Mutating a minibinder against a Flavobacterium DUF4468 protein

The target is a DUF4468 domain-containing protein from Flavobacterium.

Target sequence, possibly one domain of the protein: MKKIFFFLMLLVSTIVPAQRFELLEGDLKNVRGINAYNVTFDYSQMKVHGYETEEAFLTDKMSIRKGDKAEKFKEEWFSDRENRYEPSFIAYFNKRFPNGEIKVEKNPEVKYTMNVSTIWVYPGYVVEPAKISAIITISETGNPQKILAKLQFDKSIGLEENQYNGHRGDRMAGAYEKLAKNMVIQLKRFL

Starting minibinder: SLFFPFMDKDEFISQFMDPMNEILNLLWENKEKMSPEDRARFFEIIERYGNFVANYKSMSEEELEAVVEQLLEDLEYLIAVNEEIDAADEQ

In silico complex, binder last:
């Protein structure tokens, strides 16, 4: 009976899904002891699912909107980064460290920087969540070539309280919350 | 079954889902411009369509035919609502 239970526990541990990240450079052991990060966000390499370019995506989505709705879509697409995505990542990240073990903030005076580079996005629809892929790089703030760890997280699916969310910006912010969760999980392994 | 003999099931569902996804996004952006009656029906359709998206692979052929017939009527209705909103905005 104990041998069967032990074997089943080993079997369960071997069927736990693999983590949905890839270590590209450095090692998370290098960040042990760091308790604060400057956080920066980069969208310059972002691709939108189903389109050759972000411009093609915007052109297509604007073409089905009449009057001032087309320009409002474009304005919100870009302004949501600062107004929704980035605050959601930061707030969720910091919430997971209630005793201040690690924090992120937009402060270039902090010795280490966590750069969040979005490389792929699926904005979703009313009945389908948003998804993002991102590369998170930890480096010295004044020396970005000195990389401590670089991780890629693929297809972070938004965290949503309600099953259906028709507001695209909220769907996207939920994906950034999930990205923050995934990064927090990895950092907690090296406290 | 009328729609299964004429095209691949997965292809039909994809061609139906694309316009439904787009019209729901457009109307959500304009939901404050709908009458209370249209808004109530809009949210009923969202729930019906969301349930379809989640469960269609496990539906029987009879269930699938009935739901798709209803959702095609829903799509036609939503397109008409969006056209009315667009026309009113141009006034």
């Amino acid at each position: 009976m104990k041998k069967i239970f032990f074997f089943l526990m080993l079997l369960v541990s071997t069927i736990v899904p693999a983590q949905r990240f890839e270590l590209l450079e450095g090692d998370l052991k290098n960040v042990r002891g760091i308790n604060a990060y400057n956080v920066t966000f980069d969208y310059s390499q972002m691709k939108v699912h189903g389109y050759e370019t972000e411009e093609a995506f915007l052109t297509d989505k604007m073409s089905i909107r009449k009057g001032d709705k087309a320009e409002k879509f474009k304005e919100e697409w870009f302004s949501d980064r600062e107004n929704r995505y980035e605050p959601s990542f930061i707030a969720y990240f910091n919430k997971r460290f209630p005793n201040g073990e690690i924090k992120v903030e937009k402060n270039p005076e902090v010795k280490y920087t966590m750069n969040v580079s979005t490389i792929w996005v699926y904005p979703g629809y009313v009945v389908e969540p948003a998804k993002i892929s991102a590369i998170i790089t930890i480096s010295e703030t004044g020396n970005p070539q000195k990389i401590l760890a670089k991780l890629q997280f693929d297809k972070s699916i938004g965290l949503e309280e309600n099953q259906y969310n028709g507001h695209r910006g909220d769907r996207m912010a939920g994906a950034y919350e999930k990205l923050a969760k995934n990064m927090v999980i990895q950092l907690k392994r090296f406290l | 079954s009328l729609f299964f003999p004429f095209m691949d099931k997965d292809e039909f569902i994809s061609q139906f889902m694309d316009p439904m996804n787009e019209i729901l996004n457009l109307l959500w952006e304009n939901k404050e411009k709908m009458s209370p009656e249209d808004r109530a029906r809009f949210f009923e359709i969202i729930e019906r369509y969301g349930n379809f998206v989640a469960n269609y692979k496990s539906m029987s052929e009879e269930e699938l035919e009935a739901v798709v017939e209803q959702l095609l009527e829903d799509l036609e209705y939503l397109i008409a609502v969006n056209e009315e909103i667009d026309a009113a905005d141009e006034q």

All the structures and binding changes here come from a computational model of the interface, and none is measured.

The first step is E22D+L26K+E29N, and the binder's predicted hold on the target is far weaker. The variant has no reliable pose, so we can read only the old contacts, all from binder helix 1. Glu22 forms a salt bridge with target Lys61 and a hydrogen bond to Tyr125, Leu26 lies against target Ile64 and Arg65, and Glu29 pairs with that same arginine. The mutations shorten one acid, neutralize another and put a lysine beside a basic patch. Any of these could hurt, and we cannot separate them. The starting design remains the reference.

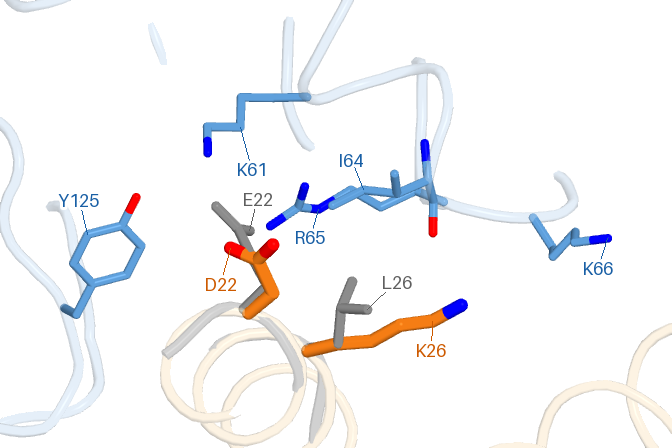
E22D and L26K laid onto the reference pose near target Lys61, Ile64, Arg65 and Tyr125, with old side chains gray, new ones orange and target residues blue. These views use one predicted model apiece and draw its polar contacts as dashes; a bond that most other predictions lack is treated as absent in the text.

Next is G50H, and predicted affinity improves. Gly50, in binder helix 2, only grazes target Val127 and Tyr164. Histidine reaches both properly and also meets Asn162. The likely explanation is that the ring fills space that glycine leaves empty between two target loops, and its mix of flat surface and polar nitrogens suits these neighbors. Replacing a glycine may also steady the helix. G50H is carried forward as the reference.

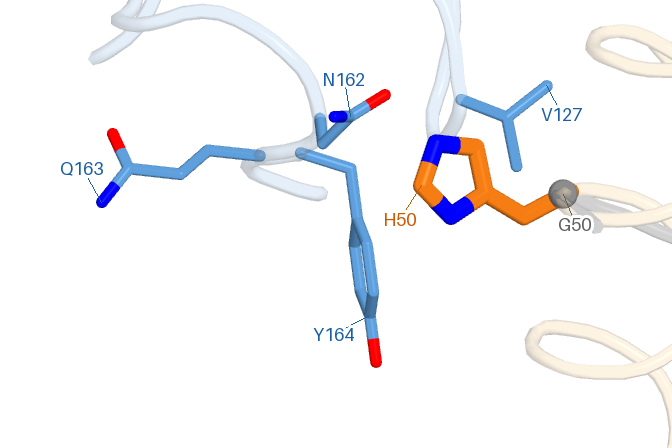
G50H with target Val127, Asn162, Gln163 and Tyr164.

E29F gives a large loss of predicted affinity. The model cannot place this variant with confidence, but we know what is removed: the salt bridge from binder Glu29 to target Arg65. An aromatic ring can stack against an arginine, yet nothing suggests that it compensates here. Because this mutation comes alone, it shows that position 29 is sensitive, probably because it needs the negative charge. Glu29 stays.

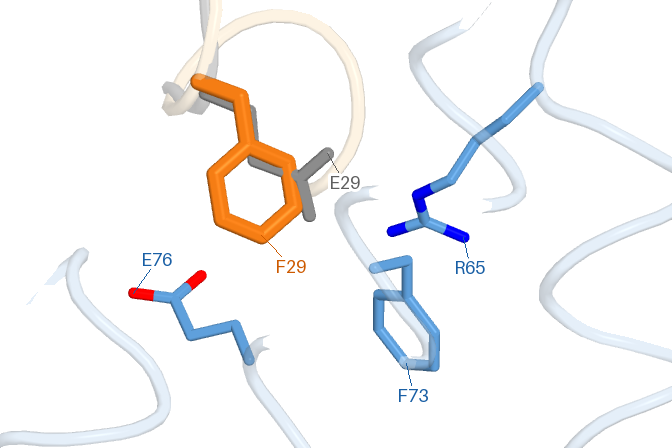
E29F laid onto the reference pose, with target Arg65, Phe73 and Glu76.

As a variant of the reference, N25D is predicted to be a stronger binder. Asn25, in binder helix 1, rests against target Tyr125 and hydrogen bonds to the backbone of Val126. Aspartate has nearly the same shape, keeps both interactions, and adds salt bridges to target Arg168 and Arg171. Nearby, binder Glu29 also picks up Arg168, and Glu22 settles against Tyr125. The gain plausibly comes from supplying charge to these arginines without disturbing the existing fit. N25D joins G50H in the reference.

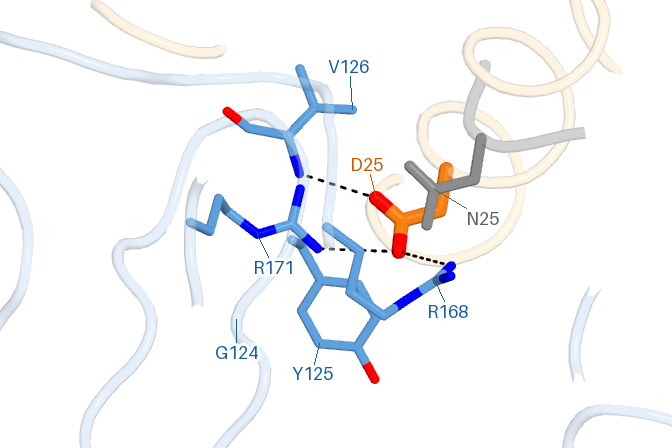
N25D with target Gly124, Tyr125, Val126, Arg168 and Arg171.

M59Q looks like a wash in the prediction. Position 59 lies in a binder loop, and neither methionine nor the more polar glutamine makes a lasting contact with the target, so there is little to gain or lose. The reference keeps Met59.

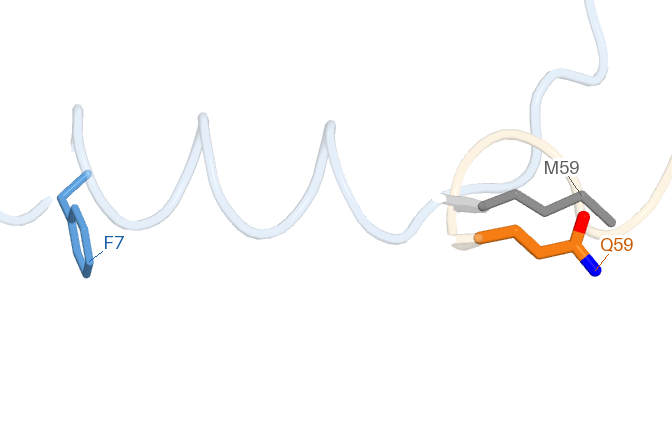
M59Q with target Phe7.

With N21F, predicted affinity goes down. Asn21, in binder helix 1, sits against target Tyr125. Phenylalanine keeps that contact and extends to Val127, while binder Trp28 gains target Asn165. But helix 2 gives up contacts: binder Glu47 no longer leans on Tyr164, Tyr49 loses Val127, and His50 loses Asn162. My reading is that the ring finds its room at the expense of the neighboring helix, so a better local fit makes a poorer interface. The mutation is dropped.

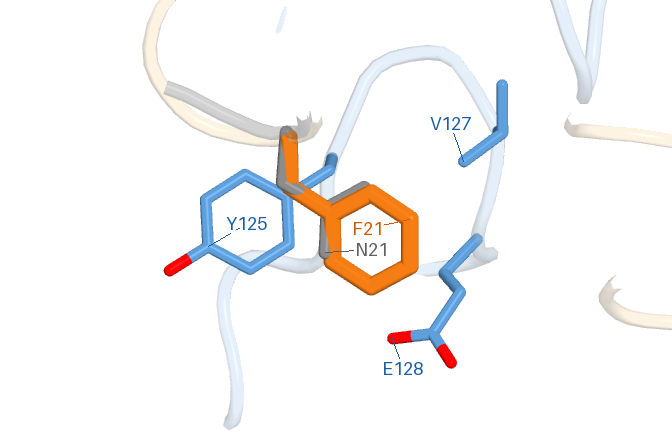
N21F with target Tyr125, Val127 and Glu128.

In the M59V variant, the binder's modelled hold on the target is essentially unchanged. Valine, like methionine and glutamine in this loop, forms no persistent contact. The position appears indifferent to both a polar and a small branched replacement, and the reference stands.

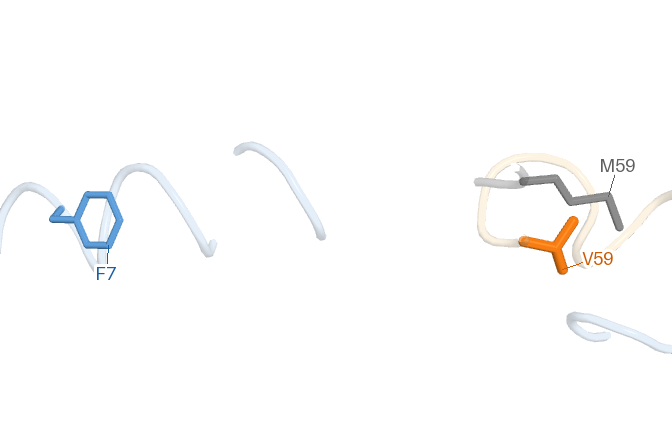
M59V with target Phe7.

After L24Q+A54Q+D86E, predicted affinity is about the same. In binder helix 1, Gln24 lies against target Val126 as leucine does. In helix 2, Gln54 just brushes target Asn162, where alanine has no regular partner. In helix 3, Asp86 touches target Lys66 and pairs with Lys69, whereas the longer Glu86 keeps the Lys66 contact and moves its salt bridge there. Lys69 gains a hydrogen bond from binder Asn30. This looks like an exchange of comparable interactions, although opposing effects could be cancelling. The combination is not kept.

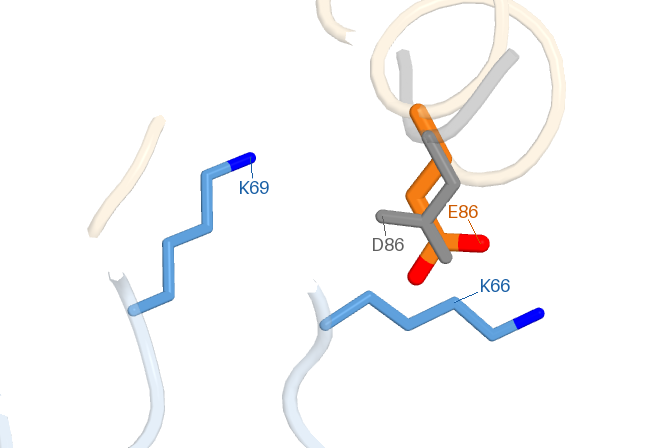
D86E with target Lys66 and Lys69.

D25G+L26R+D86T brings a large predicted loss. No dependable pose emerges, so the explanation rests on the reference. Glycine removes the binder's Asp25 side chain, which engages target Tyr125, the Val126 backbone, Arg168 and Arg171. Arginine replaces the leucine beside target Ile64 and Arg65, and threonine removes an acid that pairs with target Lys69. Each change makes the binder less negative opposite a basic surface, a plausible common cause, but none can be blamed individually. All are discarded.

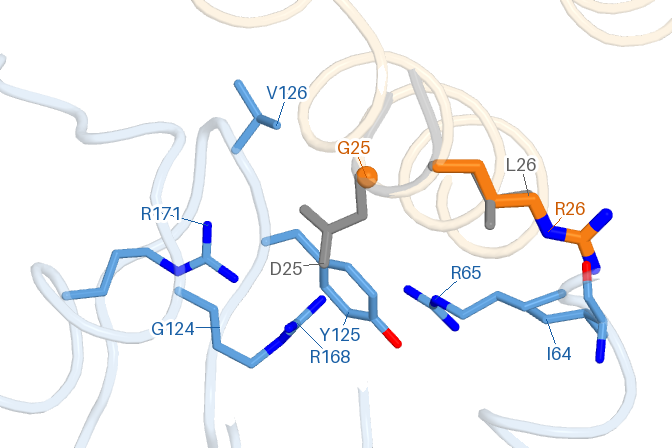
D25G and L26R laid onto the reference pose, with target Ile64, Arg65, Tyr125, Val126, Arg168 and Arg171.

K57T is predicted to bind about as well as the reference. Lys57 belongs to binder helix 2 but has no stable partner on the target, and neither does threonine. Removing a positive charge apparently does little at a position outside the interface. Lys57 stays.

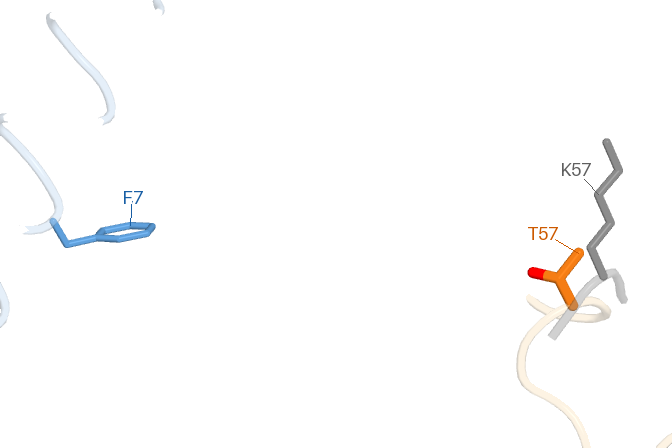
K57T with target Phe7.

S58T, one residue along, looks like an even trade in the model. It adds a methyl group to a small hydroxyl side chain in binder helix 2, and neither version engages the target consistently. The reference is unchanged.

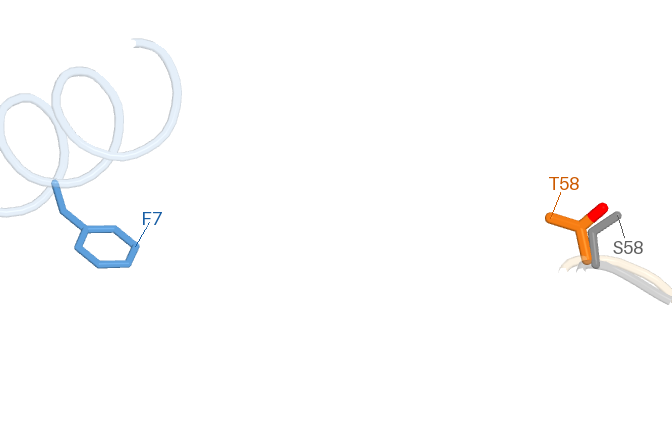
S58T with target Phe7.

With E61D, predicted affinity is flat. This shortens an acid in binder helix 3 while preserving its charge. Neither length holds a contact with the target, so there is presumably no pairing geometry to spoil. We keep Glu61.

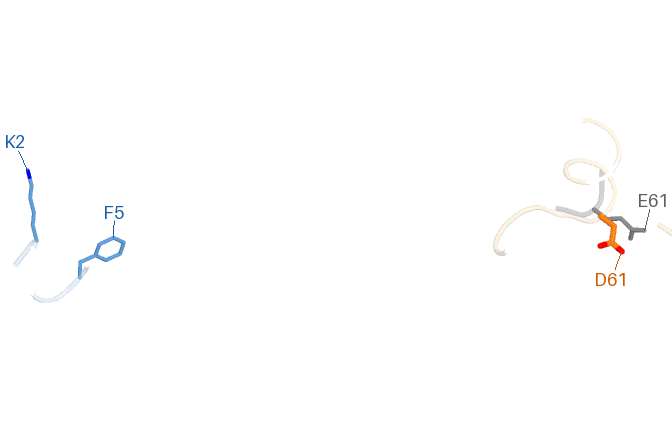
E61D with target Lys2 and Phe5.

In the K9P+L26F+E61L variant, the predicted hold on the target is much weaker. The pose shifts, and binder Phe26 lies against target Arg65 and Lys69, having lost the Ile64 contact that leucine makes. In binder helix 2, Glu47 loses its hydrogen bond to Tyr164 and His50 leaves Asn162. Binder Leu61 only skims target Lys2. Position 9 is out of contact before and after, but proline there could disrupt helix 1. Either that or a poor fit of the ring at 26 might move the binder, and this step cannot tell us which. The reference stands.

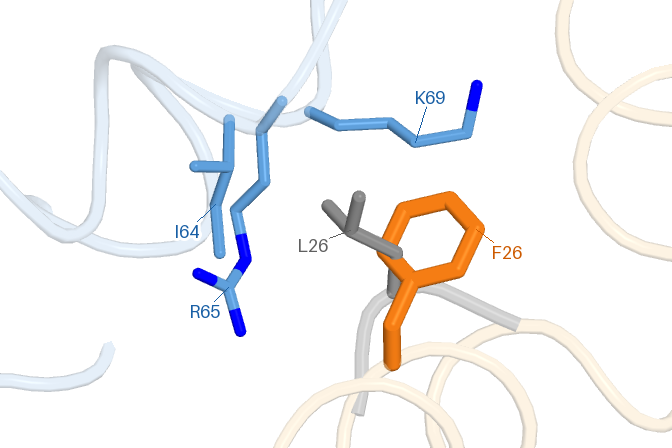
L26F with target Ile64, Arg65 and Lys69.

Predicted affinity after K57L is essentially unchanged. Leucine offers a hydrophobic surface on binder helix 2 but finds no steady partner on the target. Together with the threonine result, this suggests that position 57 contributes little to the interface. It remains lysine.

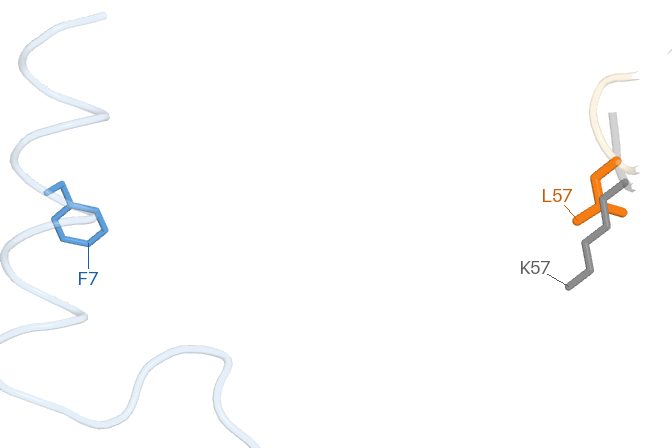
K57L with target Phe7.

N21V+E47F+L64H produces a large drop in predicted affinity. Binder Val21 still touches target Tyr125, but neighboring Glu22 loses both its hydrogen bond and its packing with that tyrosine, and comes close to the like charge of target Asp60. Binder Tyr49 now meets Tyr125. In helix 2, Glu47 normally lies against target Tyr164 and hydrogen bonds to it; phenylalanine holds no contact at all, and binder Ile46 loses Tyr164 too. Position 64, in binder helix 3, is out of contact either way. Disturbed anchoring at both target tyrosines probably explains the loss, though we cannot apportion it among the mutations. None is kept.

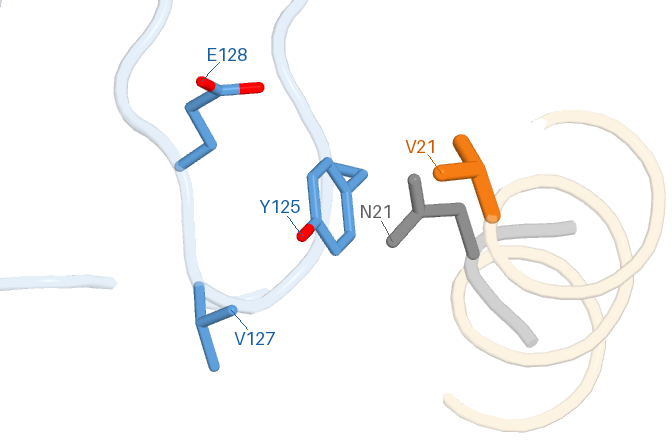
N21V with target Tyr125, Val127 and Glu128.

As a variant of the reference, F16L+L24Q+A40E is a stronger predicted binder. The contacts do not explain why. Binder position 16 in helix 1 and position 40 in helix 2 have no sustained target contact before or after, and Gln24 meets target Val126 just as leucine does. An effect on the binder's own packing or overall charge is conceivable. L24Q also appeared in an earlier, neutral combination, and has never been tested alone, so the credit belongs to the set. All three mutations enter the reference.

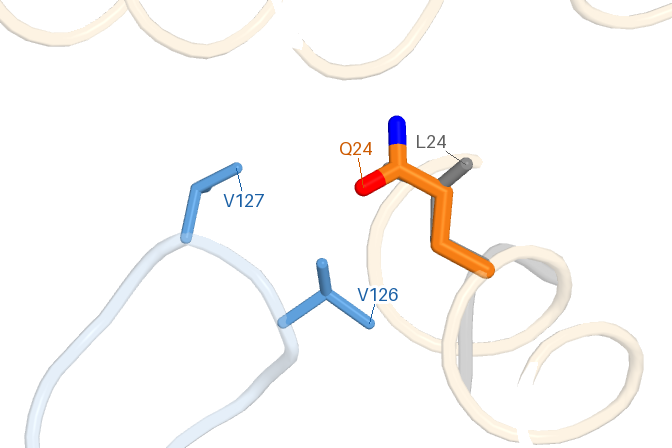
L24Q with target Val126 and Val127.

V53Y looks like a draw in the prediction. Val53, in binder helix 2, makes only glancing contact with target Val127. Tyrosine lies against both Val127 and Glu128, and binder Asn21 gains a hydrogen bond to Glu128. The extra contact brings no clear benefit, perhaps because burying part of a charged glutamate has its own cost. Val53 stays.

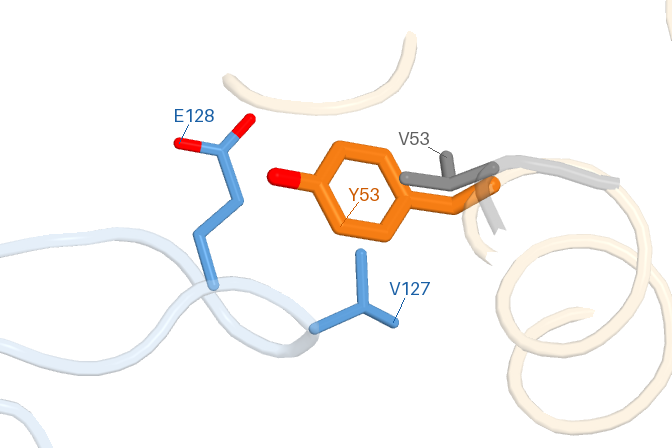
V53Y with target Val127 and Glu128.

With Q24R+D25G+E29R, predicted affinity falls sharply. The model finds no convincing pose. In the reference, binder Gln24 touches target Val126, Asp25 engages the Tyr125–Val126 loop and Arg171, and Glu29 bridges Arg65 and Arg168. The variant takes away both acids and brings arginines toward a surface already rich in them. Repulsion and lost salt bridges are likely causes, consistent with the other substitutions at 29, though the individual contributions are unresolved. The reference is retained.

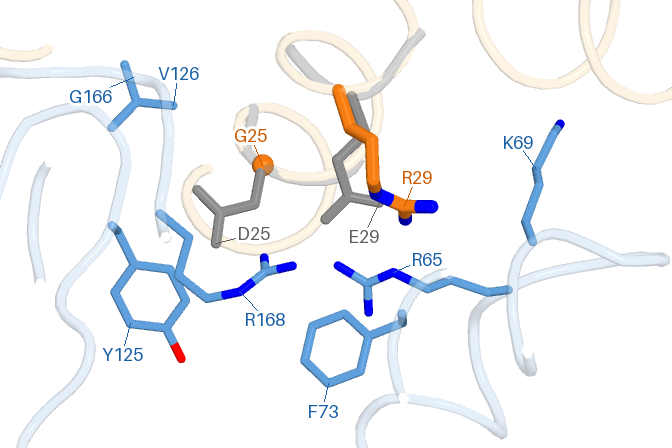
D25G and E29R laid onto the reference pose, with target Arg65, Tyr125, Val126 and Arg168.

The best design overall therefore carries F16L+L24Q+N25D+A40E+G50H. Its interface is confidently modelled, and its predicted binding is far better than that of the starting design.

Final sequence: SLFFPFMDKDEFISQLMDPMNEIQDLLWENKEKMSPEDRERFFEIIERYHNFVANYKSMSEEELEAVVEQLLEDLEYLIAVNEEIDAADEQ

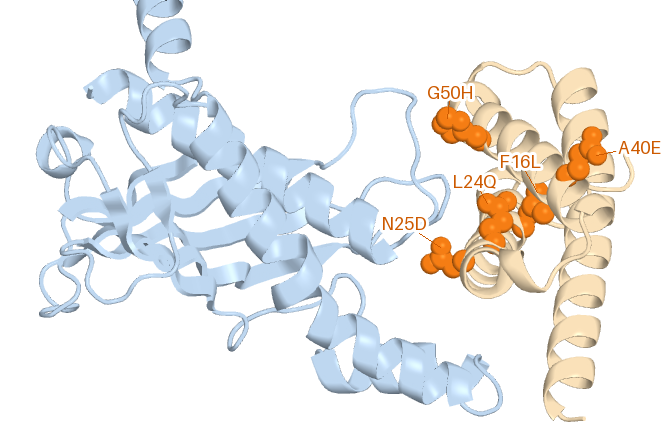
The whole final complex, with the target pale blue, the binder pale orange and the side chains that differ from the start as orange spheres.

What the predictions favor against this target is an acidic binder face opposite its lysines and arginines. The clearest evidence is for aspartate at binder position 25, which holds the Val126 backbone and pairs with Arg171 in the final model, and glutamate at 29, which pairs with Arg65 and Arg168. Binder Glu22 serves target Lys61 and Tyr125, while Asp86 and Asp89 serve Lys69, although these have not been tested singly.

The predictions also favor a close fit around the target's loops. Binder Gln24, Trp28 and Ile46 surround Val126, Tyr49 meets Val127, and Glu47 hydrogen bonds to Tyr164. Histidine does better than glycine at 50, where it reaches Val127, Asn162 and Tyr164. Asparagine remains the preferred residue at 21, against Tyr125, and so does leucine at 26, against Ile64 and Arg65, though its replacements all came with other mutations.

The models argue against removing the acids at binder positions 25 and 29, bringing positive charge toward the basic patch, or putting a bulky ring at 21. Added contact is no guarantee of a predicted gain, as tyrosine at 53 shows, and the single substitutions tried at binder positions 57, 58, 59 and 61, outside the interface, make little difference.